Side-chain changes in a minibinder for a Campylobacter ATP-binding cassette protein

The starting design was a helical minibinder of 74 residues, modelled against an ATP-binding cassette domain-containing protein from an uncultured Campylobacter species. All structures were predictions, and statements about binding rest on computed assessments of their interfaces, not on measurements.

Target sequence, possibly a single domain of the protein: MDYYKQIMEWAASVQRIYEFISRMDGESANLRACVKQSDENSARCEGLSVFTPAGEPLIEDLRFELAPAQFIMLRGKSGAGKSTALRYAAGLWRYGCGEISLPRTGVMFVPQKPYLAPLSLKELIAYPQPPRADDAEFLEILRSVGLEKFARMLNSRADYVKILSGGEAQRLSFARIHYHKPSFVFADEITSALDPGSARELLLGLRADLPRLGMLAIVHQNGLEDIFERTIEL

Starting binder sequence: SPEKEKERRAALRLLVEEFEEPAKEYEEFQGKKLDADEFADFIIRFMERVFGVNMPERLKKELREVTKEYMAEQ

The two are predicted to dock like this:
């Protein structure tokens, strides 16, 4: 989360410097409001555009409002643009513009392929925070996402890239959501390695455990649409 | 005026400094280090395409000169 603050402070500094330069020539700066975000209790986006680092547009003028307890599916043929828009909304992408309002209670970005540093499962679930001491809570989370066969490894540091299947790694991402209890999740294809029945069970499990959770998810699988209140097509 | 030009170049130097971290991110994305011309072009491209400004050609020329001086000091 400190990365988001750093990007916003950087953009404000650039804007101030360029405005100073422009005024020295007797002109007004016409910068787009590309980096300002407002703190609010909802996740809202008012015309978001994202670019490659080379400045090529990936998505332009994306608009959404994500309310508590609302699951919204994001679809379309924009390739990497959807994932980049979610990263920008989560404060993890510099090359974008548009006003974003985010809730104070936290936003979580969940990638398709989770980062599996050589830590214990307990540490991976709690990352970036240190794990709290109650192993019973972590074991229940593992059971709830179908990872109970790894219970004996809860405290074992290992190379989980080599141990976990793609689907098991995605189940670990769901464990992380259950543990961190965010207000909103921006999810990038987090069920892509799971069969539709398993994906459904995991998504419904999140709704049951976190009834106020809002989610904006990129999902290309068919058969999950009824779990989501809306679909945004790009 | 010489004083005004000195102030503008100092502000441009501050702009270059602000783009050090983004340029490092871009270098990692590209898998290569940027030379001074490429660094200045990166700043100009970012300002025009992402922030939507219209940089005058005179200012672009000054920025390229300041960026070159800045990198030679590194």

The binder's first helix lay along a target helix, meeting a largely nonpolar stripe of W10, V14, I17, F20, I21 and M24. Its far end reached the target loops carrying P53, A54, R94 and Y95. The second helix covered these loops too, and paired its backbone with target R32. Binder V53, M55 and L59 gathered around target Y18. Each variant was built on, and compared with, the best design so far, called the template.

Variant 1. L15Q/F42R was predicted to bind much more weakly. In the template, L15 of the first helix rested against target I17, while F42 of the second only grazed target P53 and Y95. The variant could not be placed reliably on the target. Both changes put polar groups where nonpolar ones had been, which may have weakened the interface or the binder's own fold.

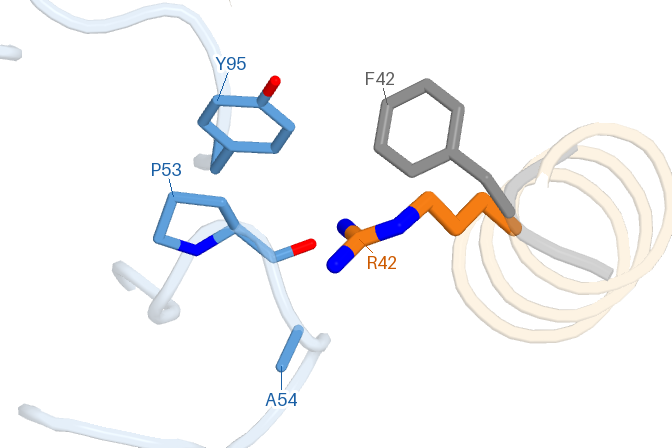
F42R near target P53, A54 and Y95, overlaid on the template's pose, with the old side chain gray, the new one orange and target residues blue. Only one of the repeated predictions is pictured each time, with dashes for its possible hydrogen bonds; a bond that most other predictions lack is treated as absent in the text.

Variant 2. P22Y/V53L gave a large drop in predicted binding. P22, in the first helix, had nestled against target W10 and R94 and made a backbone hydrogen bond to Y95. V53, in a binder loop, had touched target Y18 and L31. No dependable pose emerged. Both replacements were larger, so crowding was a plausible cause, and removing proline could also have altered the shape of the helix.

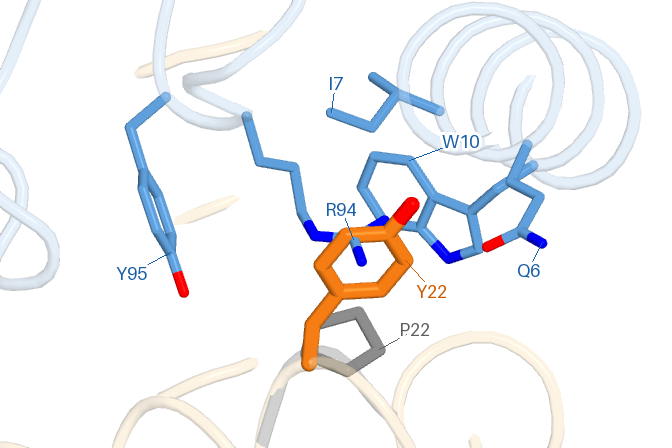
P22Y overlaid on the template's pose, with target W10, R94 and Y95.

Variant 3. With F19L/F46M, predicted binding was far weaker. The two phenylalanines had met target W10 from different helices, with F19 also touching V14 and F46 touching R94 and Y95. The variant's placement was uncertain. Leucine and methionine remain hydrophobic, which suggested that shape mattered at one or both sites.

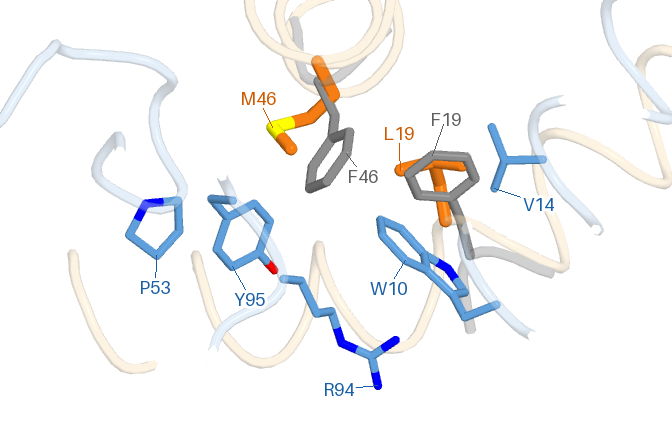
F46M and F19L with target W10, V14, R94 and Y95.

Variant 4. F46Q/R49F was expected to bind much more weakly than the template. Both positions lie in the second helix, where F46 had contacted target W10, R94 and Y95, and R49 had lain against G55 with a backbone hydrogen bond to R32. The model found no convincing arrangement. A rigid ring at 49 may have suited the target loop less than a flexible arginine, but the pair could not separate this from the change at 46.

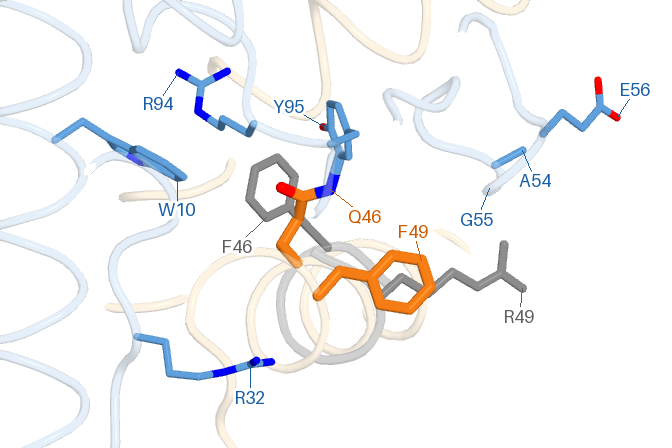
R49F and F46Q with target W10, R32, G55, R94 and Y95.

Variant 5. For R8E/F46W, the prediction was far weaker binding. R8, early in the first helix, had leaned on target M24 and formed a salt bridge with D25. With no reliable pose, the new contacts were unknown. Glutamate would bring a like charge toward D25, however, and tryptophan would need more room than F46 beside target W10 and Y95.

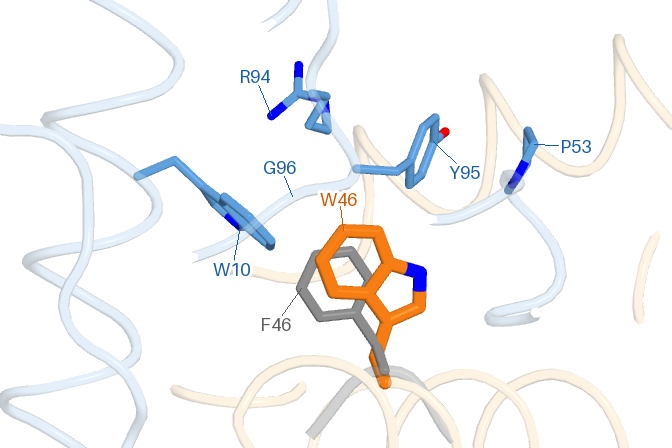
F46W among target W10, P53, R94, Y95 and G96.

Variant 6. L12V/F46W was predicted to bind far more weakly. L12, in the first helix, had touched target I21, which a shorter valine might not reach. This variant also lacked a trustworthy pose. Tryptophan at 46 had now appeared in two much weaker variants, making it a suspect, although it was never tested alone.

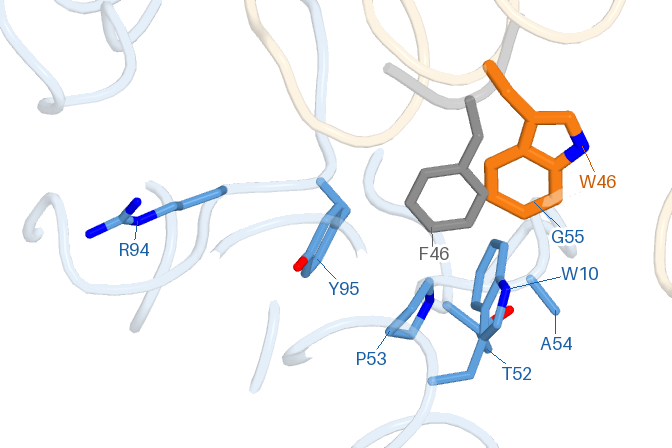
F46W with target W10, P53, A54, R94 and Y95.

Variant 7. F29M/V50E sharply weakened predicted binding. F29, at the end of the first helix, had covered target P53. V50, in the second helix, had sat against target F51, Y95 and G96, with a backbone hydrogen bond to R32. No well-defined complex was obtained. Burying a charge among those aromatic rings would be costly, and losing the ring over P53 may have added to the penalty.

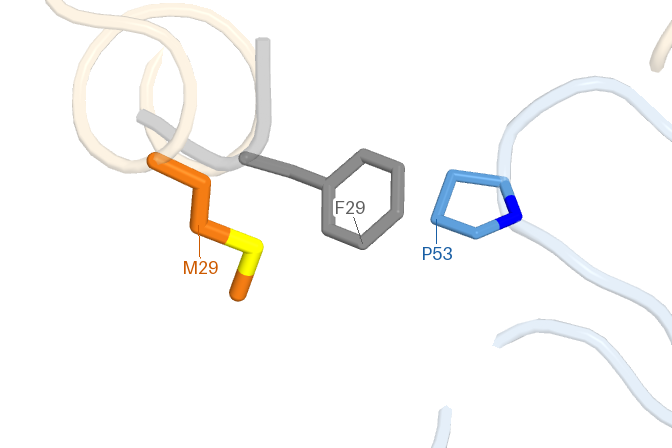
F29M overlaid on the template's pose, beside target P53.

Variant 8. Y26F/E48Y was predicted to bind more tightly and became the template. F26, in the first helix, kept the tyrosine's contacts with target P53 and A54, so the hydroxyl appeared dispensable. E48, in the second helix, had made no consistent contact, whereas Y48 formed a backbone hydrogen bond to target R32. Nearby, binder R49 gained a contact with target F51 and traded its packing against G55 for a hydrogen bond to that residue's backbone. Binder F51 reached target A11, while V50 lost touch with target F51. The second helix may have settled slightly differently, but neither change could be credited alone.

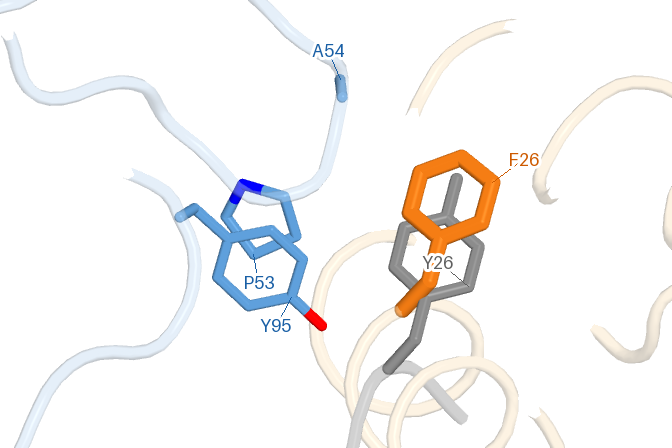
Y26F beside target P53, A54 and Y95.

Variant 9. With P22K/P56D, the binder was expected to bind much more weakly. P22 had fitted against target W10 and R94, while P56, in a binder loop, had only brushed target Y18 and E27. The variant had no credible pose. Lysine would add positive charge near R94, and aspartate negative charge near E27. Losing either proline might also have changed the local backbone.

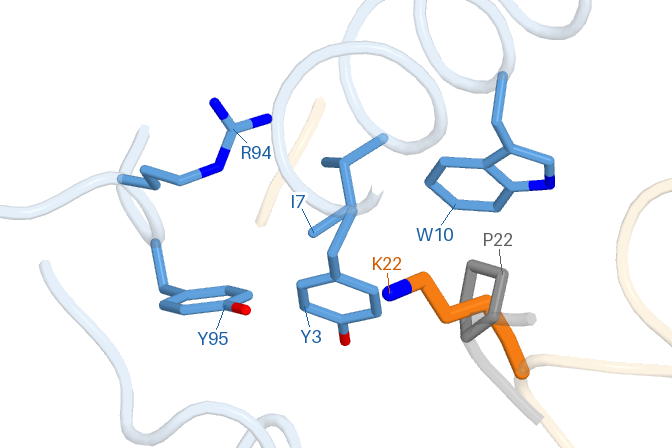
P22K among target Y3, I7, W10, R94 and Y95.

Variant 10. F29Y/F46Q led to tighter predicted binding and was carried forward. Y29 kept the contacts that F29 had by then with target T52 and P53, extended to A54, and hydrogen-bonded to E56. Q46 gave up target W10 and R94 but stayed against Y95 and formed a hydrogen bond to the backbone of P53. Both side chains thus supplied polar partners for the same target loop, which may have outweighed the loss of backbone bonds from binder R45 and R49 to target A54 and G55. Position 46 evidently did not need a ring. This made R49F the likelier problem in variant 4, although the template had changed since.

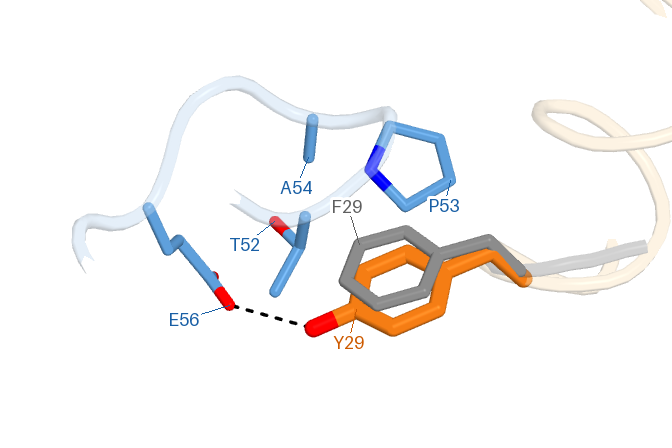
F29Y with target T52, P53, A54 and E56.

Variant 11. Y29E/Y48R produced far weaker predicted binding. Y29 had spanned target T52 to A54 and bonded to E56, and Y48 had made a backbone bond to target R32. The variant could not be positioned with any certainty. Each change removed a ring and placed a charge near a like one, glutamate by E56 and arginine by R32, so repulsion may have contributed.

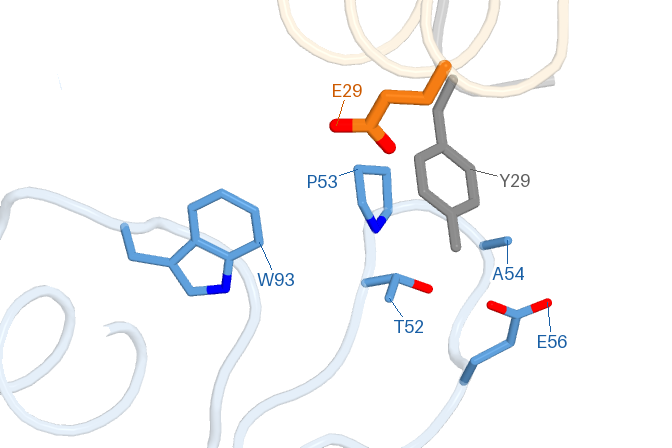
Y29E overlaid on the template's pose, with target T52, P53, A54 and E56.

Variant 12. V50N/F51I was predicted to bind much more weakly. Binder V50 had touched target F51. Binder F51, also in the second helix, had been surrounded by target W10, A11, V14, Q15 and L31, with its backbone bonded to that of R32. No reliable complex was modelled. Isoleucine probably could not fill the space left by the ring, and asparagine put a polar group into a mostly nonpolar site.

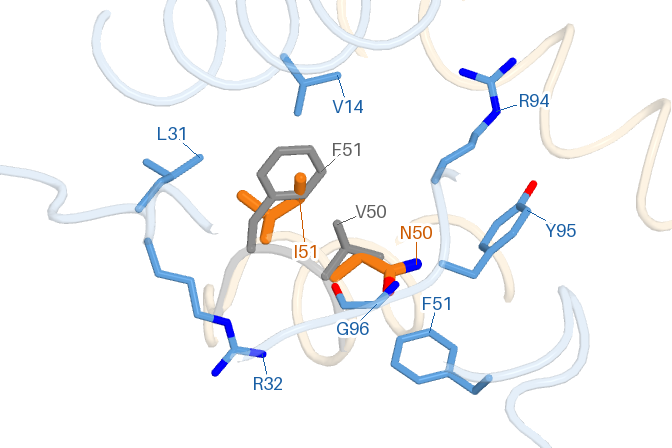
F51I and V50N overlaid on the template's pose, with target V14, L31, R32, F51 and Y95.

Variant 13. E25S/Y29F lowered predicted binding by a wide margin. E25, in the first helix, had formed a salt bridge with target R94 and a hydrogen bond to Y95, whereas the short S25 merely skimmed A54. F29 touched target E56 but had no hydroxyl to bond with it, and no longer covered T52 to A54. Binder P22 and F26 also lost contact with target R94 and P53, respectively. Removing both polar anchors appeared to loosen this end of the helix.

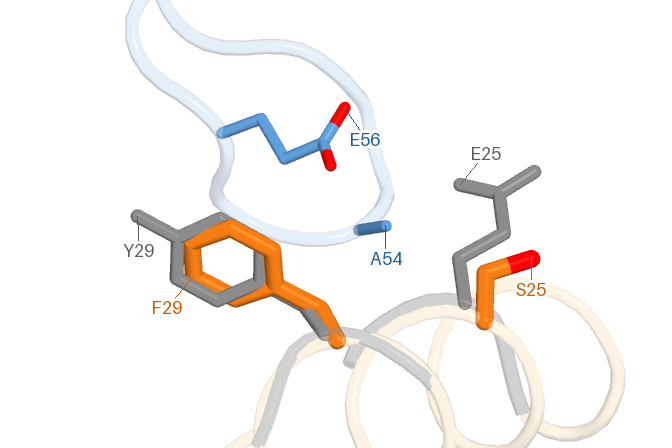
Y29F and E25S with target A54 and E56, the template binder overlaid on the new pose.

Variant 14. E7Q/V50I was predicted to bind more tightly and replaced the template. E7, near the start of the first helix, had rested on target M24, while Q7 only lightly touched F20 and M24. I50 kept valine's contact with target F51 and added Y95. Its extra carbon plausibly filled the space between these rings more fully. Removing a negative charge near target D25 might also have helped, and the two effects were not separated.

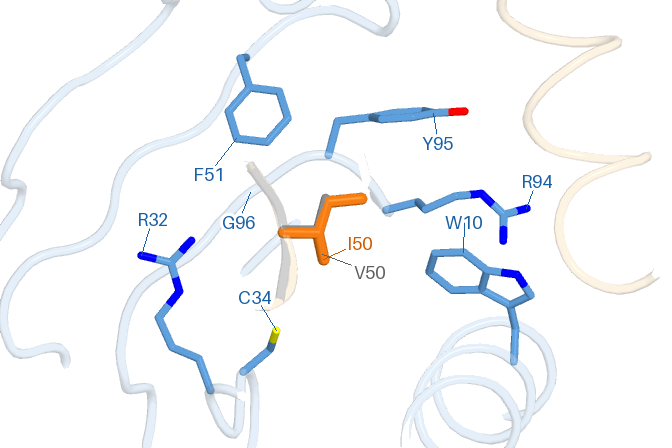
V50I among target W10, R32, C34, F51, Y95 and G96.

Variant 15. For L12F/L15V, predicted binding was far weaker. The two leucines of the first helix had met target I21 and I17, respectively, and the variant had no dependable pose. Phenylalanine may have been too bulky or valine too short, and valine is also less favorable in a helix than leucine.

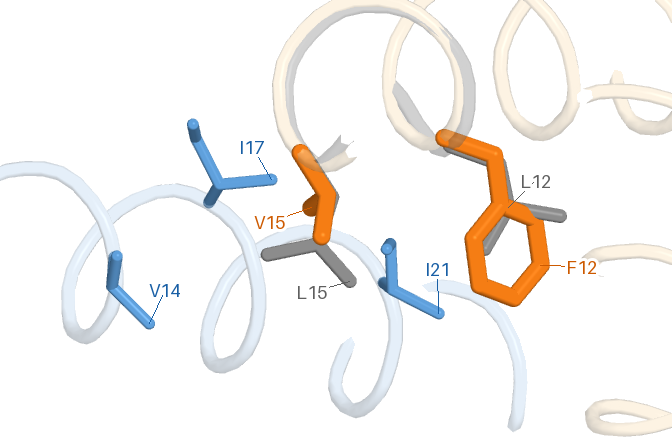
L15V and L12F overlaid on the template's pose, with target V14, I17 and I21.

Variant 16. Y48L/I50T was expected to bind much more weakly. L48 kept the backbone hydrogen bond to target R32, showing that this bond did not require tyrosine. T50, smaller and more polar than isoleucine, lost the contact with target F51 and only grazed Y95 and its neighbors. Binder E18 lost its contacts with target S13 and V14, while hydrogen bonds to the target's A54 and G55 backbone were rearranged. Poorer filling at 50 was the more visible explanation, though a role for Y48L could not be excluded.

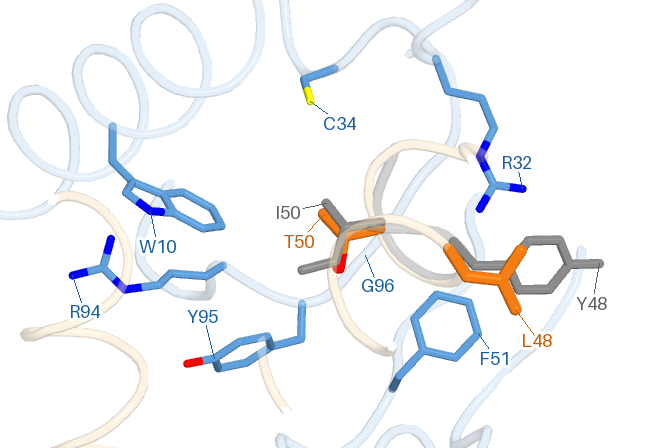
I50T and Y48L with target W10, R32, F51, Y95 and G96.

The best design was variant 14, which carried E7Q/Y26F/F29Y/F46Q/E48Y/V50I. It had a confidently modelled interface and was predicted to bind far more tightly than the starting design.

Final binder sequence: SPEKEKQRRAALRLLVEEFEEPAKEFEEYQGKKLDADEFADFIIRQMYRIFGVNMPERLKKELREVTKEYMAEQ

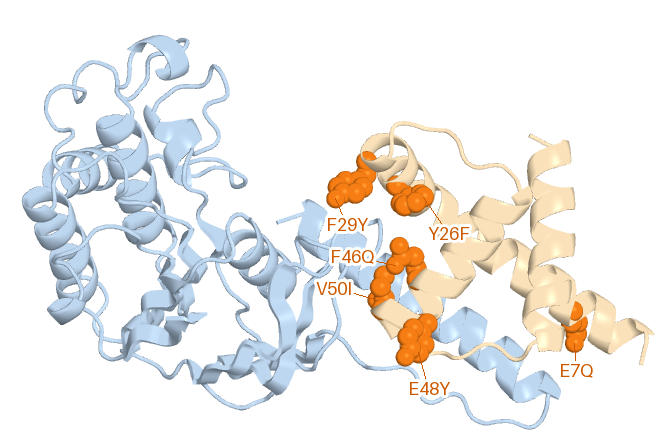
The final complex, with the target pale blue, the binder pale orange and the side chains that differ from the start as orange spheres.

Because changes came in pairs, preferences at single positions remained inferences. Along the target helix, the predictions favored keeping binder L12 and L15 against I21 and I17, and binder F19 and F51 around W10 and V14. At binder position 50 they favored a nonpolar branched side chain, with isoleucine reaching both target F51 and Y95. They also favored retaining the compact P22 beside target W10 and R94.

Around this core, the predictions favored matched polar partners: binder R8 for target D25, E25 for target R94 and Y95, Y29 for target E56, and Q46 for the target's P53 backbone. Binder F26 and Y29 supplied rings over target P53 and A54, while binder Y48, R49 and F51 held target R32 through backbone hydrogen bonds. The changes to avoid, as predicted, were polar or charged residues at 50, tryptophan at 46, replacement of P22, resizing of the leucines and phenylalanines facing the target helix, and like charges near target D25, R32, E56 or R94.